Interviewer: An arginine on the C-terminal helix of a bacterial BrnT family toxin sits between both chains of an antibody Fv.

The toxin is our target: MALEFEWDENKATANYQKHGISFDEAKTVFNDPFSLTIADPQHSLDEDRYIDIGLSAKGRILVIVYTERKSKIRIISCRQATAREQSTYEQQ

The starting Fv is: VH: QVQLVQSGAEVKKPGASVKVSCKAFGYSFTSHAIHWVRQAPGQGLEWVGWINLFRGSTNYAQKFQGRVTMTRDTSISTAYMELSRLRSDDTAVYYCARDWFTEDPEDIWGQGTMVTVSS VL: DIQMTQSPSSVSASVGDRVTIACRASESIDSALNWYQQRPGKAPQLLIYAASRLQSGVPSRFSGSGSGTDFTLTINSLQPEDFATYYCQQDYKWPLTFGGGTKLEIK

Folding the sequences together gives this model.
């Protein structure tokens, strides 16, 4: 079954204004079989946050910050990967 | 112990080429890319380029494009940087440095290789 | 290419002093800014990554701050081993670029 996604629309708008990447594009990273998932330990005490680095449907390498809510993925932010992060993704 | 060991110092004439080696120990060689960074005497650090050791793909700083070639031999865990058409302002210490990850920023540098270009 | 400008190019200071080194990027690099220390005759060593994160083994008297274009490295209570040259470096876009360096000398 397809993954289910949610997000705060105000955060999605602010993220698009800041980074030029929609959360609709960001969710396509979860279809990348080569994506990397990293736990975000700085936020593990309040909520379990994860960071994915992966290829979007538009062909760019993105960094997605998200949490898991039972049956849904809650997208918090997204941006294009830096050169360092692109190197990390490409080393797999 | 993880380390990078570079080839010894070189003295070259203008117009020649130099090939510096960087041998990895103590880790899986292709798990990290290699950066090459140089430093002219009394000067700052200058990024030369990067090589993906698994795929062999490269990225070079513009000023070296056309004169630098980065390669590797995975059978001996060794990366190479070759610089051609040398001139006196290529005199520098050339470092190899292992790429690191933000989530695991283990910083590993070779000892440096002095390349001197003089007539 | 993203140009990185460090200031000052050199600073004289005494043991126990507080020193601040500035680094400015020619365009926004978010927090993709690293600080390296280089002692004479040695390879550089990573001190700070992602603008403000201390590398393992680096004393807490070192700190980094900033985002966007303006960044600082601060050394509180300078120690004898801190006399070295410091470089900022962006890893936001290819090619990677270094600042010109700041040489910290004993007064």

How does the antibody meet that arginine?

Designer: Numbered sequentially along each chain, it is target Arg84. VH Asp99 and VL Asp91 form salt bridges with it, and VH Trp100 lies against it. Further along the helix, CDR-H2 hydrogen bonds to target Ser87, Glu90 and Gln91. All structures and outcomes here are computed predictions about the interface, not measurements.

Interviewer: What happens in the first trial, VH W100M + VL W94Y?

Designer: Predicted affinity decreases sharply, so the starting design remains the incumbent. There, VH Trp100 in CDR-H3 rests on target Arg84, and VL Trp94 in CDR-L3 covers target Ala83 and Ser87. The variant cannot be placed reliably, and neither edit can be blamed alone.

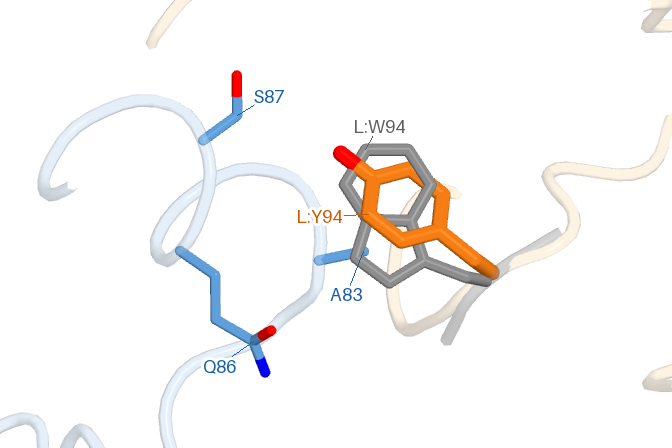
VL W94Y is overlaid on the earlier pose, with the old side chain gray, the new one orange, and target Ala83, Gln86 and Ser87 blue. Only one of the repeated predictions is pictured each time, with dashes for its possible hydrogen bonds; the text goes by what most predictions agree on, which may be fewer bonds.

Interviewer: And VH W100Q alone?

Designer: Predicted binding is reduced. No dependable pose emerges, so I can only infer that glutamine lacks the broad surface tryptophan offers to target Arg84.

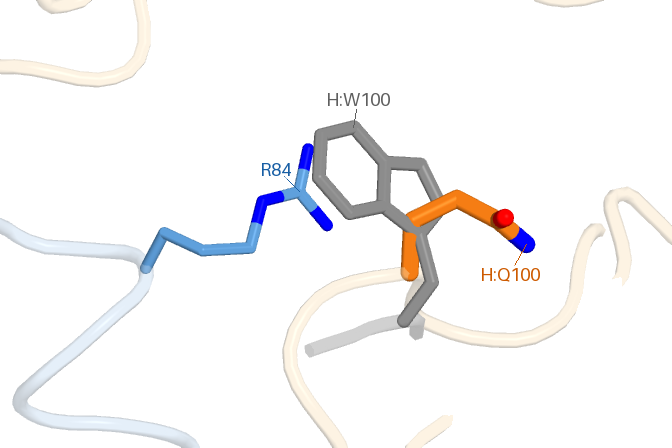
VH W100Q is overlaid on the earlier pose beside target Arg84.

Interviewer: What about VH T102Y, in the same loop?

Designer: Predicted affinity increases, making this the incumbent. Threonine only grazes target Arg84, whereas tyrosine lies against both Arg84 and Glu85, probably thanks to its longer reach. Elsewhere, VH Arg55 gains a hydrogen bond to the target Glu90 backbone, and VH Asn52 loses its bond to target Gln91.

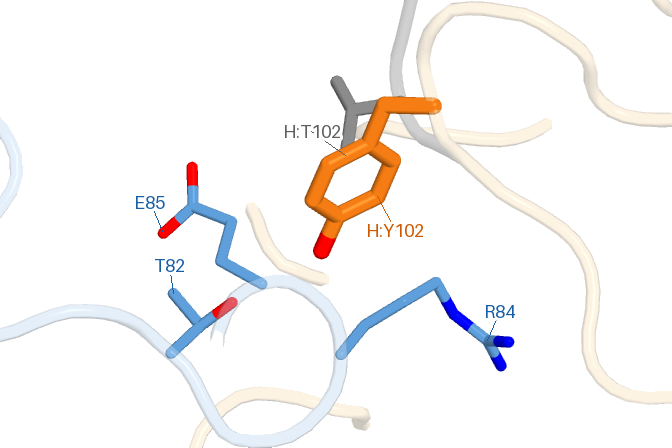
VH T102Y is shown with target Thr82, Arg84 and Glu85.

Interviewer: How does VL W94Y fare by itself?

Designer: It is computed to be strongly unfavorable and is dropped. In this incumbent, the tryptophan touches target Ala83 and hydrogen bonds to Gln86. The tyrosine variant has no trustworthy pose, which suggests the larger ring helps seat the antibody.

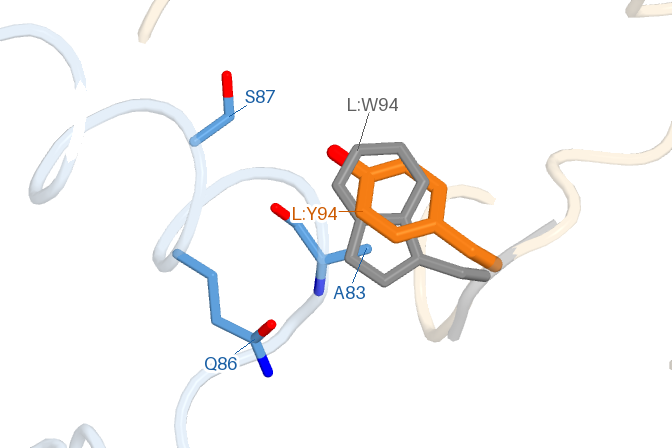
VL W94Y is overlaid on the earlier pose near target Ala83, Gln86 and Ser87.

Interviewer: What does VH F54K + D99E do?

Designer: Predicted binding is improved, and both edits carry forward. In CDR-H2, Phe54 hardly reaches target Gln91 and Gln92, while lysine lies along Gln91 and hydrogen bonds to its backbone. VH Glu99 keeps aspartate's hydrogen bond to target Ser87 but loses the salt bridge to Arg84. A flexible donor may suit the target's polar end, though this trial cannot separate the edits.

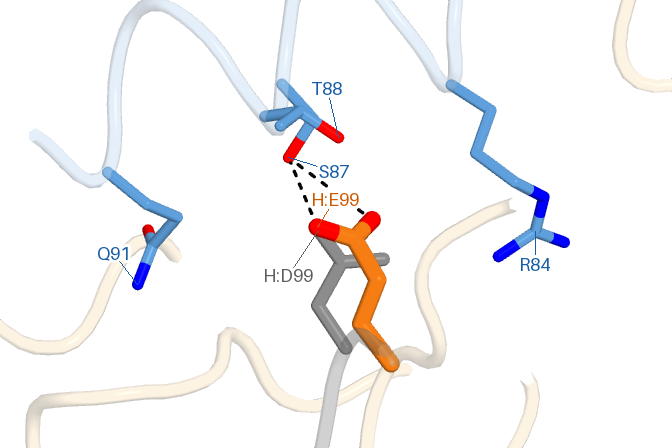
VH D99E is shown with target Arg84, Ser87, Thr88 and Gln91.

Interviewer: And VH Y102P?

Designer: Predicted affinity decreases, so tyrosine stays. Proline still meets target Arg84 but gives up the Glu85 contact and the hydrogen bond tyrosine now makes to Thr82. Its short ring has no hydroxyl, and gains elsewhere, at VH Lys54 and VL Tyr92, apparently do not compensate.

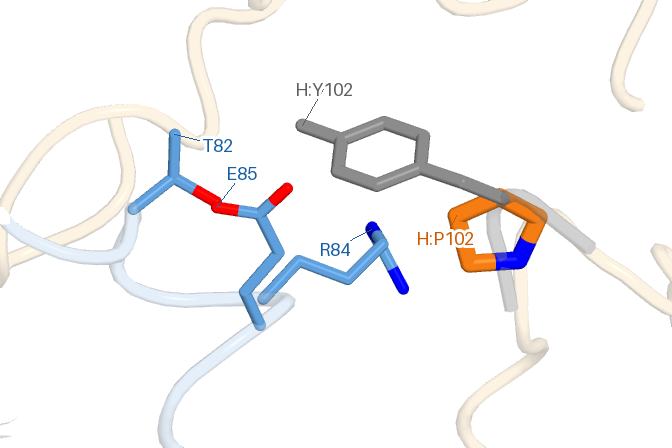
VH Y102P appears beside target Thr82, Arg84 and Glu85.

Interviewer: What comes of VH E99D + VL W94Y?

Designer: Predicted binding is greatly reduced, and the incumbent stands. VH Asp99 restores the salt bridge to target Arg84. VL Tyr94 hydrogen bonds to the target Ala83 backbone but lacks tryptophan's contact with Ser87, which also loses its hydrogen bond from VH Trp50. The losses around that serine may outweigh the new polar contacts.

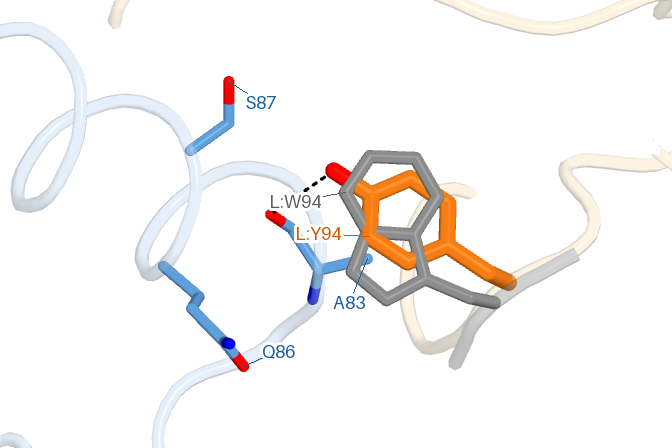
VL W94Y is drawn with target Ala83, Gln86 and Ser87.

Interviewer: How about VH L53T, in CDR-H2?

Designer: The edit is computed to be favorable and joins the incumbent. Leucine merely brushes target Gln91, while threonine hydrogen bonds to it through both backbone and side chain. A small hydroxyl plausibly suits that amide better. VH Asn52 also settles against Gln91, and VH Phe101 reaches target Ile38 and Ile53, although VH Lys54 leaves Gln91 and VH Tyr102 leaves target Arg84.

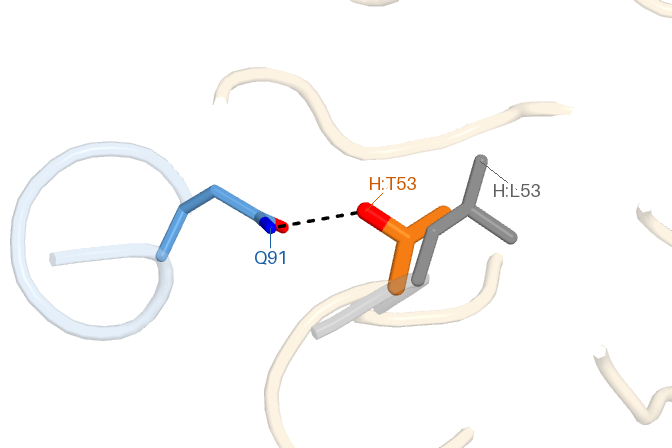
VH L53T is shown beside target Gln91.

Interviewer: What about VH Y102R + VL Y92F?

Designer: Predicted affinity decreases, and neither edit is kept. VH Tyr102 rests on target Glu85 and hydrogen bonds to it, whereas arginine brings a positive charge close to target Arg79. VL Phe92 keeps the backbone bond to target Ala83 but loses the Thr82 contact. VH Phe101 also lifts away from target Ile38, Ile53 and Arg84.

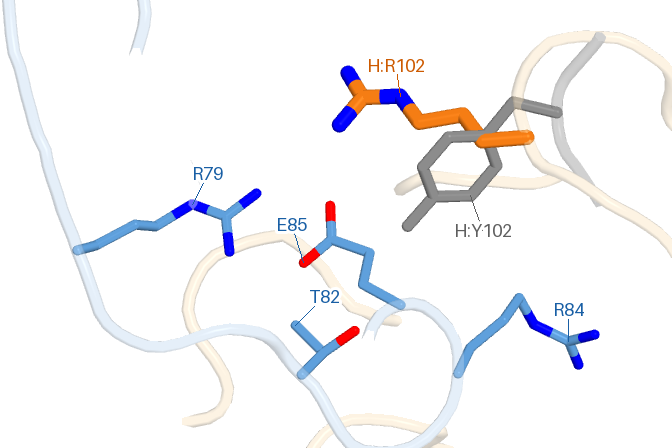
VH Y102R is shown with target Arg79, Thr82, Arg84 and Glu85.

Interviewer: And VH Y102R without the VL edit?

Designer: That is also computed to be unfavorable. Arginine now forms a salt bridge with target Glu85, yet it remains near Arg79, and VH Phe101 loses the same contacts. Repulsion and a disturbed loop probably cost more than the charge pair returns.

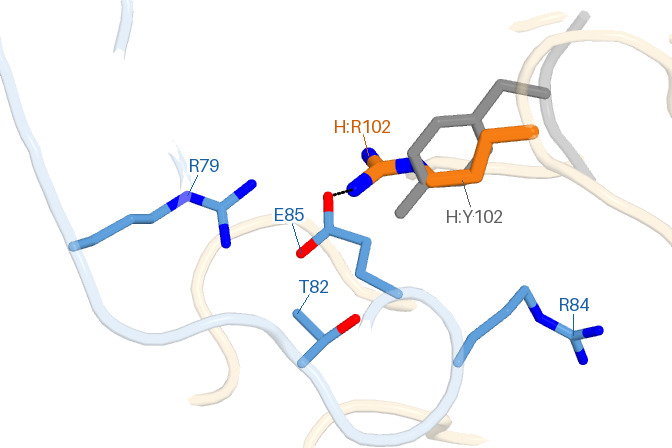
VH Y102R appears among target Arg79, Thr82, Arg84 and Glu85.

Interviewer: What does VH F101S do next door?

Designer: Predicted binding is essentially unchanged, so the incumbent keeps phenylalanine. Its ring touches target Ile38, Ile53, Arg84, Glu85 and Thr88, while serine only skims Thr88. VH Tyr102 meanwhile trades its hydrogen bond to Glu85 for contact with Arg84. The contacts don't explain why losing so much packing matters so little.

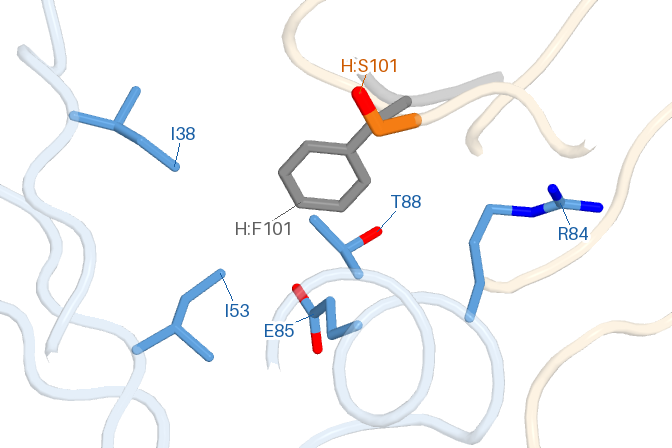
VH F101S is drawn with target Ile38, Ile53, Arg84, Glu85 and Thr88.

Interviewer: And VH K54S + VL D91E?

Designer: Predicted binding is reduced, and the pair is discarded. VH Lys54 now lies against target Gln92 and bonds to its backbone, whereas serine scarcely meets Gln91. VH Arg55 loses its Gln92 bond too. VL Glu91 retains the salt bridge to target Arg84 but not the backbone bond to it. New contacts with target Glu90 and Gln42 seem insufficient, and either edit could be responsible.

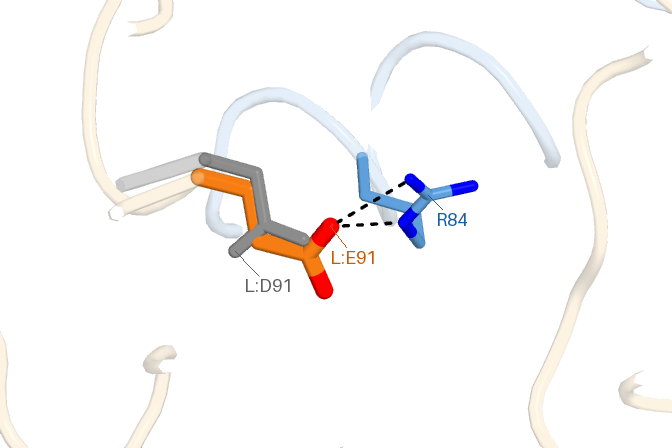
VL D91E is shown beside target Arg84.

Interviewer: How does VH E103D fare?

Designer: Predicted affinity holds about level, and glutamate stays. It leans on Ile38 in a target strand, while the shorter aspartate makes no lasting contact, so that interaction probably contributes little.

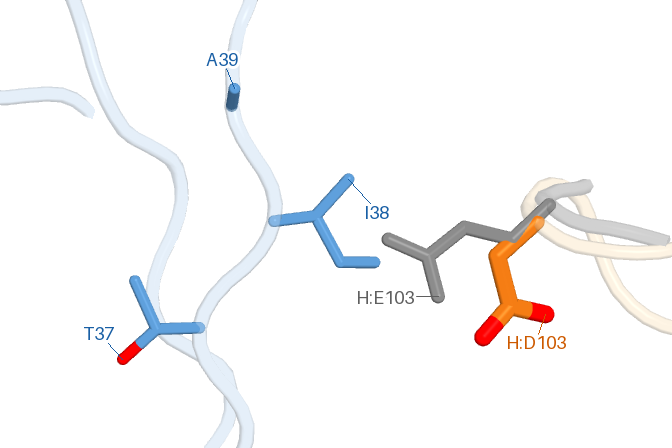
VH E103D appears near target Thr37, Ile38 and Ala39.

Interviewer: What about VH A33V, in CDR-H1?

Designer: Predicted affinity decreases steeply, so alanine remains. Both residues hydrogen bond to target Gln91 through their backbone. Valine adds contact with target Ser87 and Gln91, but VH Trp50 loses its hydrogen bond to Ser87. I infer that the branched side chain crowds a spot that is already snug.

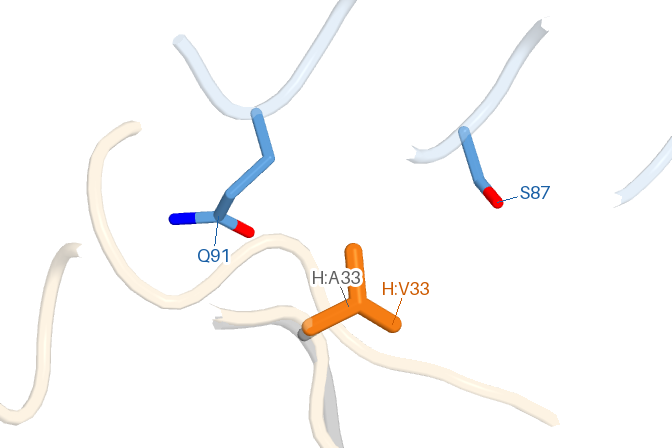
VH A33V is shown with target Ser87 and Gln91.

Interviewer: What does VL W94Y do on the present incumbent?

Designer: It is computed to be unfavorable, though less severely than before. Tyrosine touches target Ala83 and bonds to its backbone, but tryptophan spans both Ala83 and Ser87. That wider coverage appears to be worth more than the hydrogen bond.

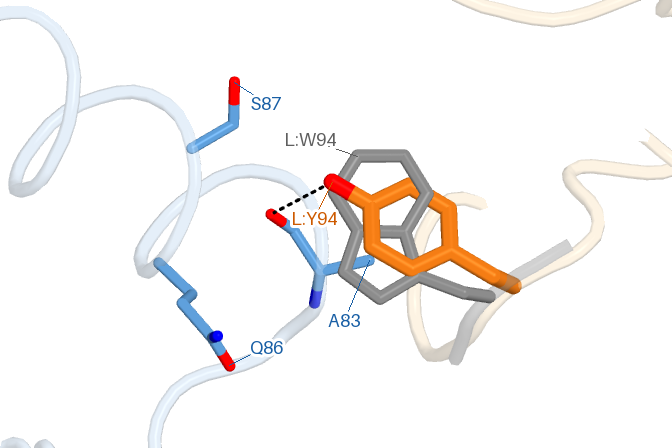
VL W94Y appears beside target Ala83, Gln86 and Ser87.

Interviewer: And VH W100F?

Designer: Predicted binding is reduced, leaving the incumbent in place. Like tryptophan, phenylalanine rests on target Arg84 and bonds to it through its own backbone, but neighbouring VH Phe101 loses target Ile38, Ile53 and Arg84. Since F101S sheds those contacts harmlessly, they are a doubtful explanation. The larger indole may simply be a better partner for arginine.

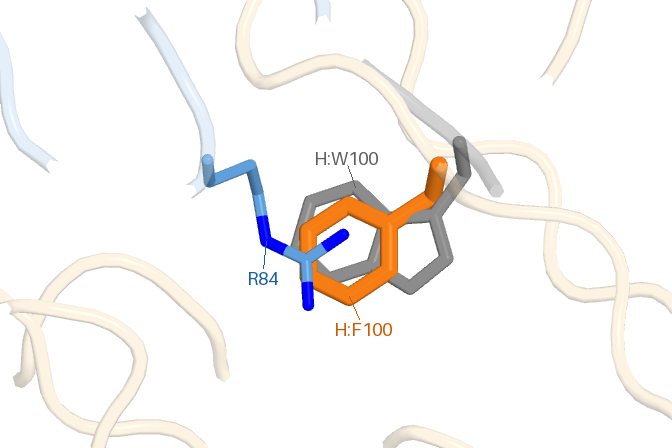
VH W100F is drawn beside target Arg84.

Interviewer: Which design comes out best overall?

Designer: The one carrying VH L53T + F54K + D99E + T102Y, with VL unaltered. Its predicted binding is greatly improved over the start, and its interface is modelled with confidence.

Its sequence is: VH: QVQLVQSGAEVKKPGASVKVSCKAFGYSFTSHAIHWVRQAPGQGLEWVGWINTKRGSTNYAQKFQGRVTMTRDTSISTAYMELSRLRSDDTAVYYCAREWFYEDPEDIWGQGTMVTVSS VL: DIQMTQSPSSVSASVGDRVTIACRASESIDSALNWYQQRPGKAPQLLIYAASRLQSGVPSRFSGSGSGTDFTLTINSLQPEDFATYYCQQDYKWPLTFGGGTKLEIK

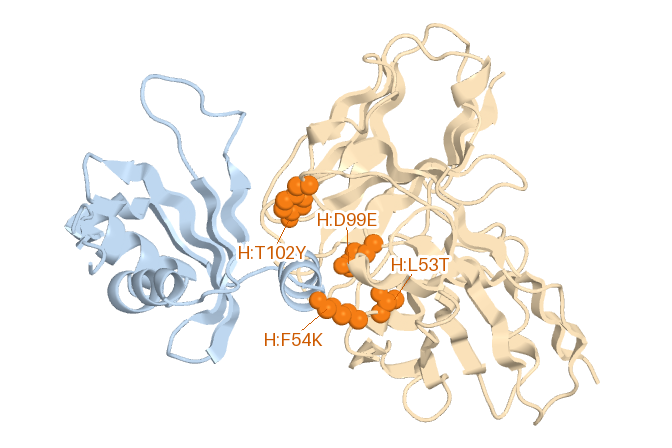
The whole final complex shows the target in pale blue and the binder in pale orange, with side chains that differ from the start as orange spheres.

Interviewer: So what does this target want from a binder?

Designer: The predictions favor large aromatics along its helix: VH Trp100 on target Arg84, VL Trp94 across target Ala83 and Ser87, and VH Tyr102 at target Glu85. VL Asp91 supplies the countercharge for Arg84. At Ser87, they favor keeping the hydrogen bond from VH Trp50, with a small alanine at VH 33.

Toward target Gln91 and Gln92, they favor polar donors in CDR-H2, most clearly VH Thr53. VH Lys54 and Glu99 are supported only as a pair, while VH 101 tolerates serine and VH 103 aspartate.

They disfavor smaller replacements for the tryptophans at VH 100 and VL 94, valine's extra bulk at VH 33, and, at VH 102, either proline or a positive charge near target Arg79.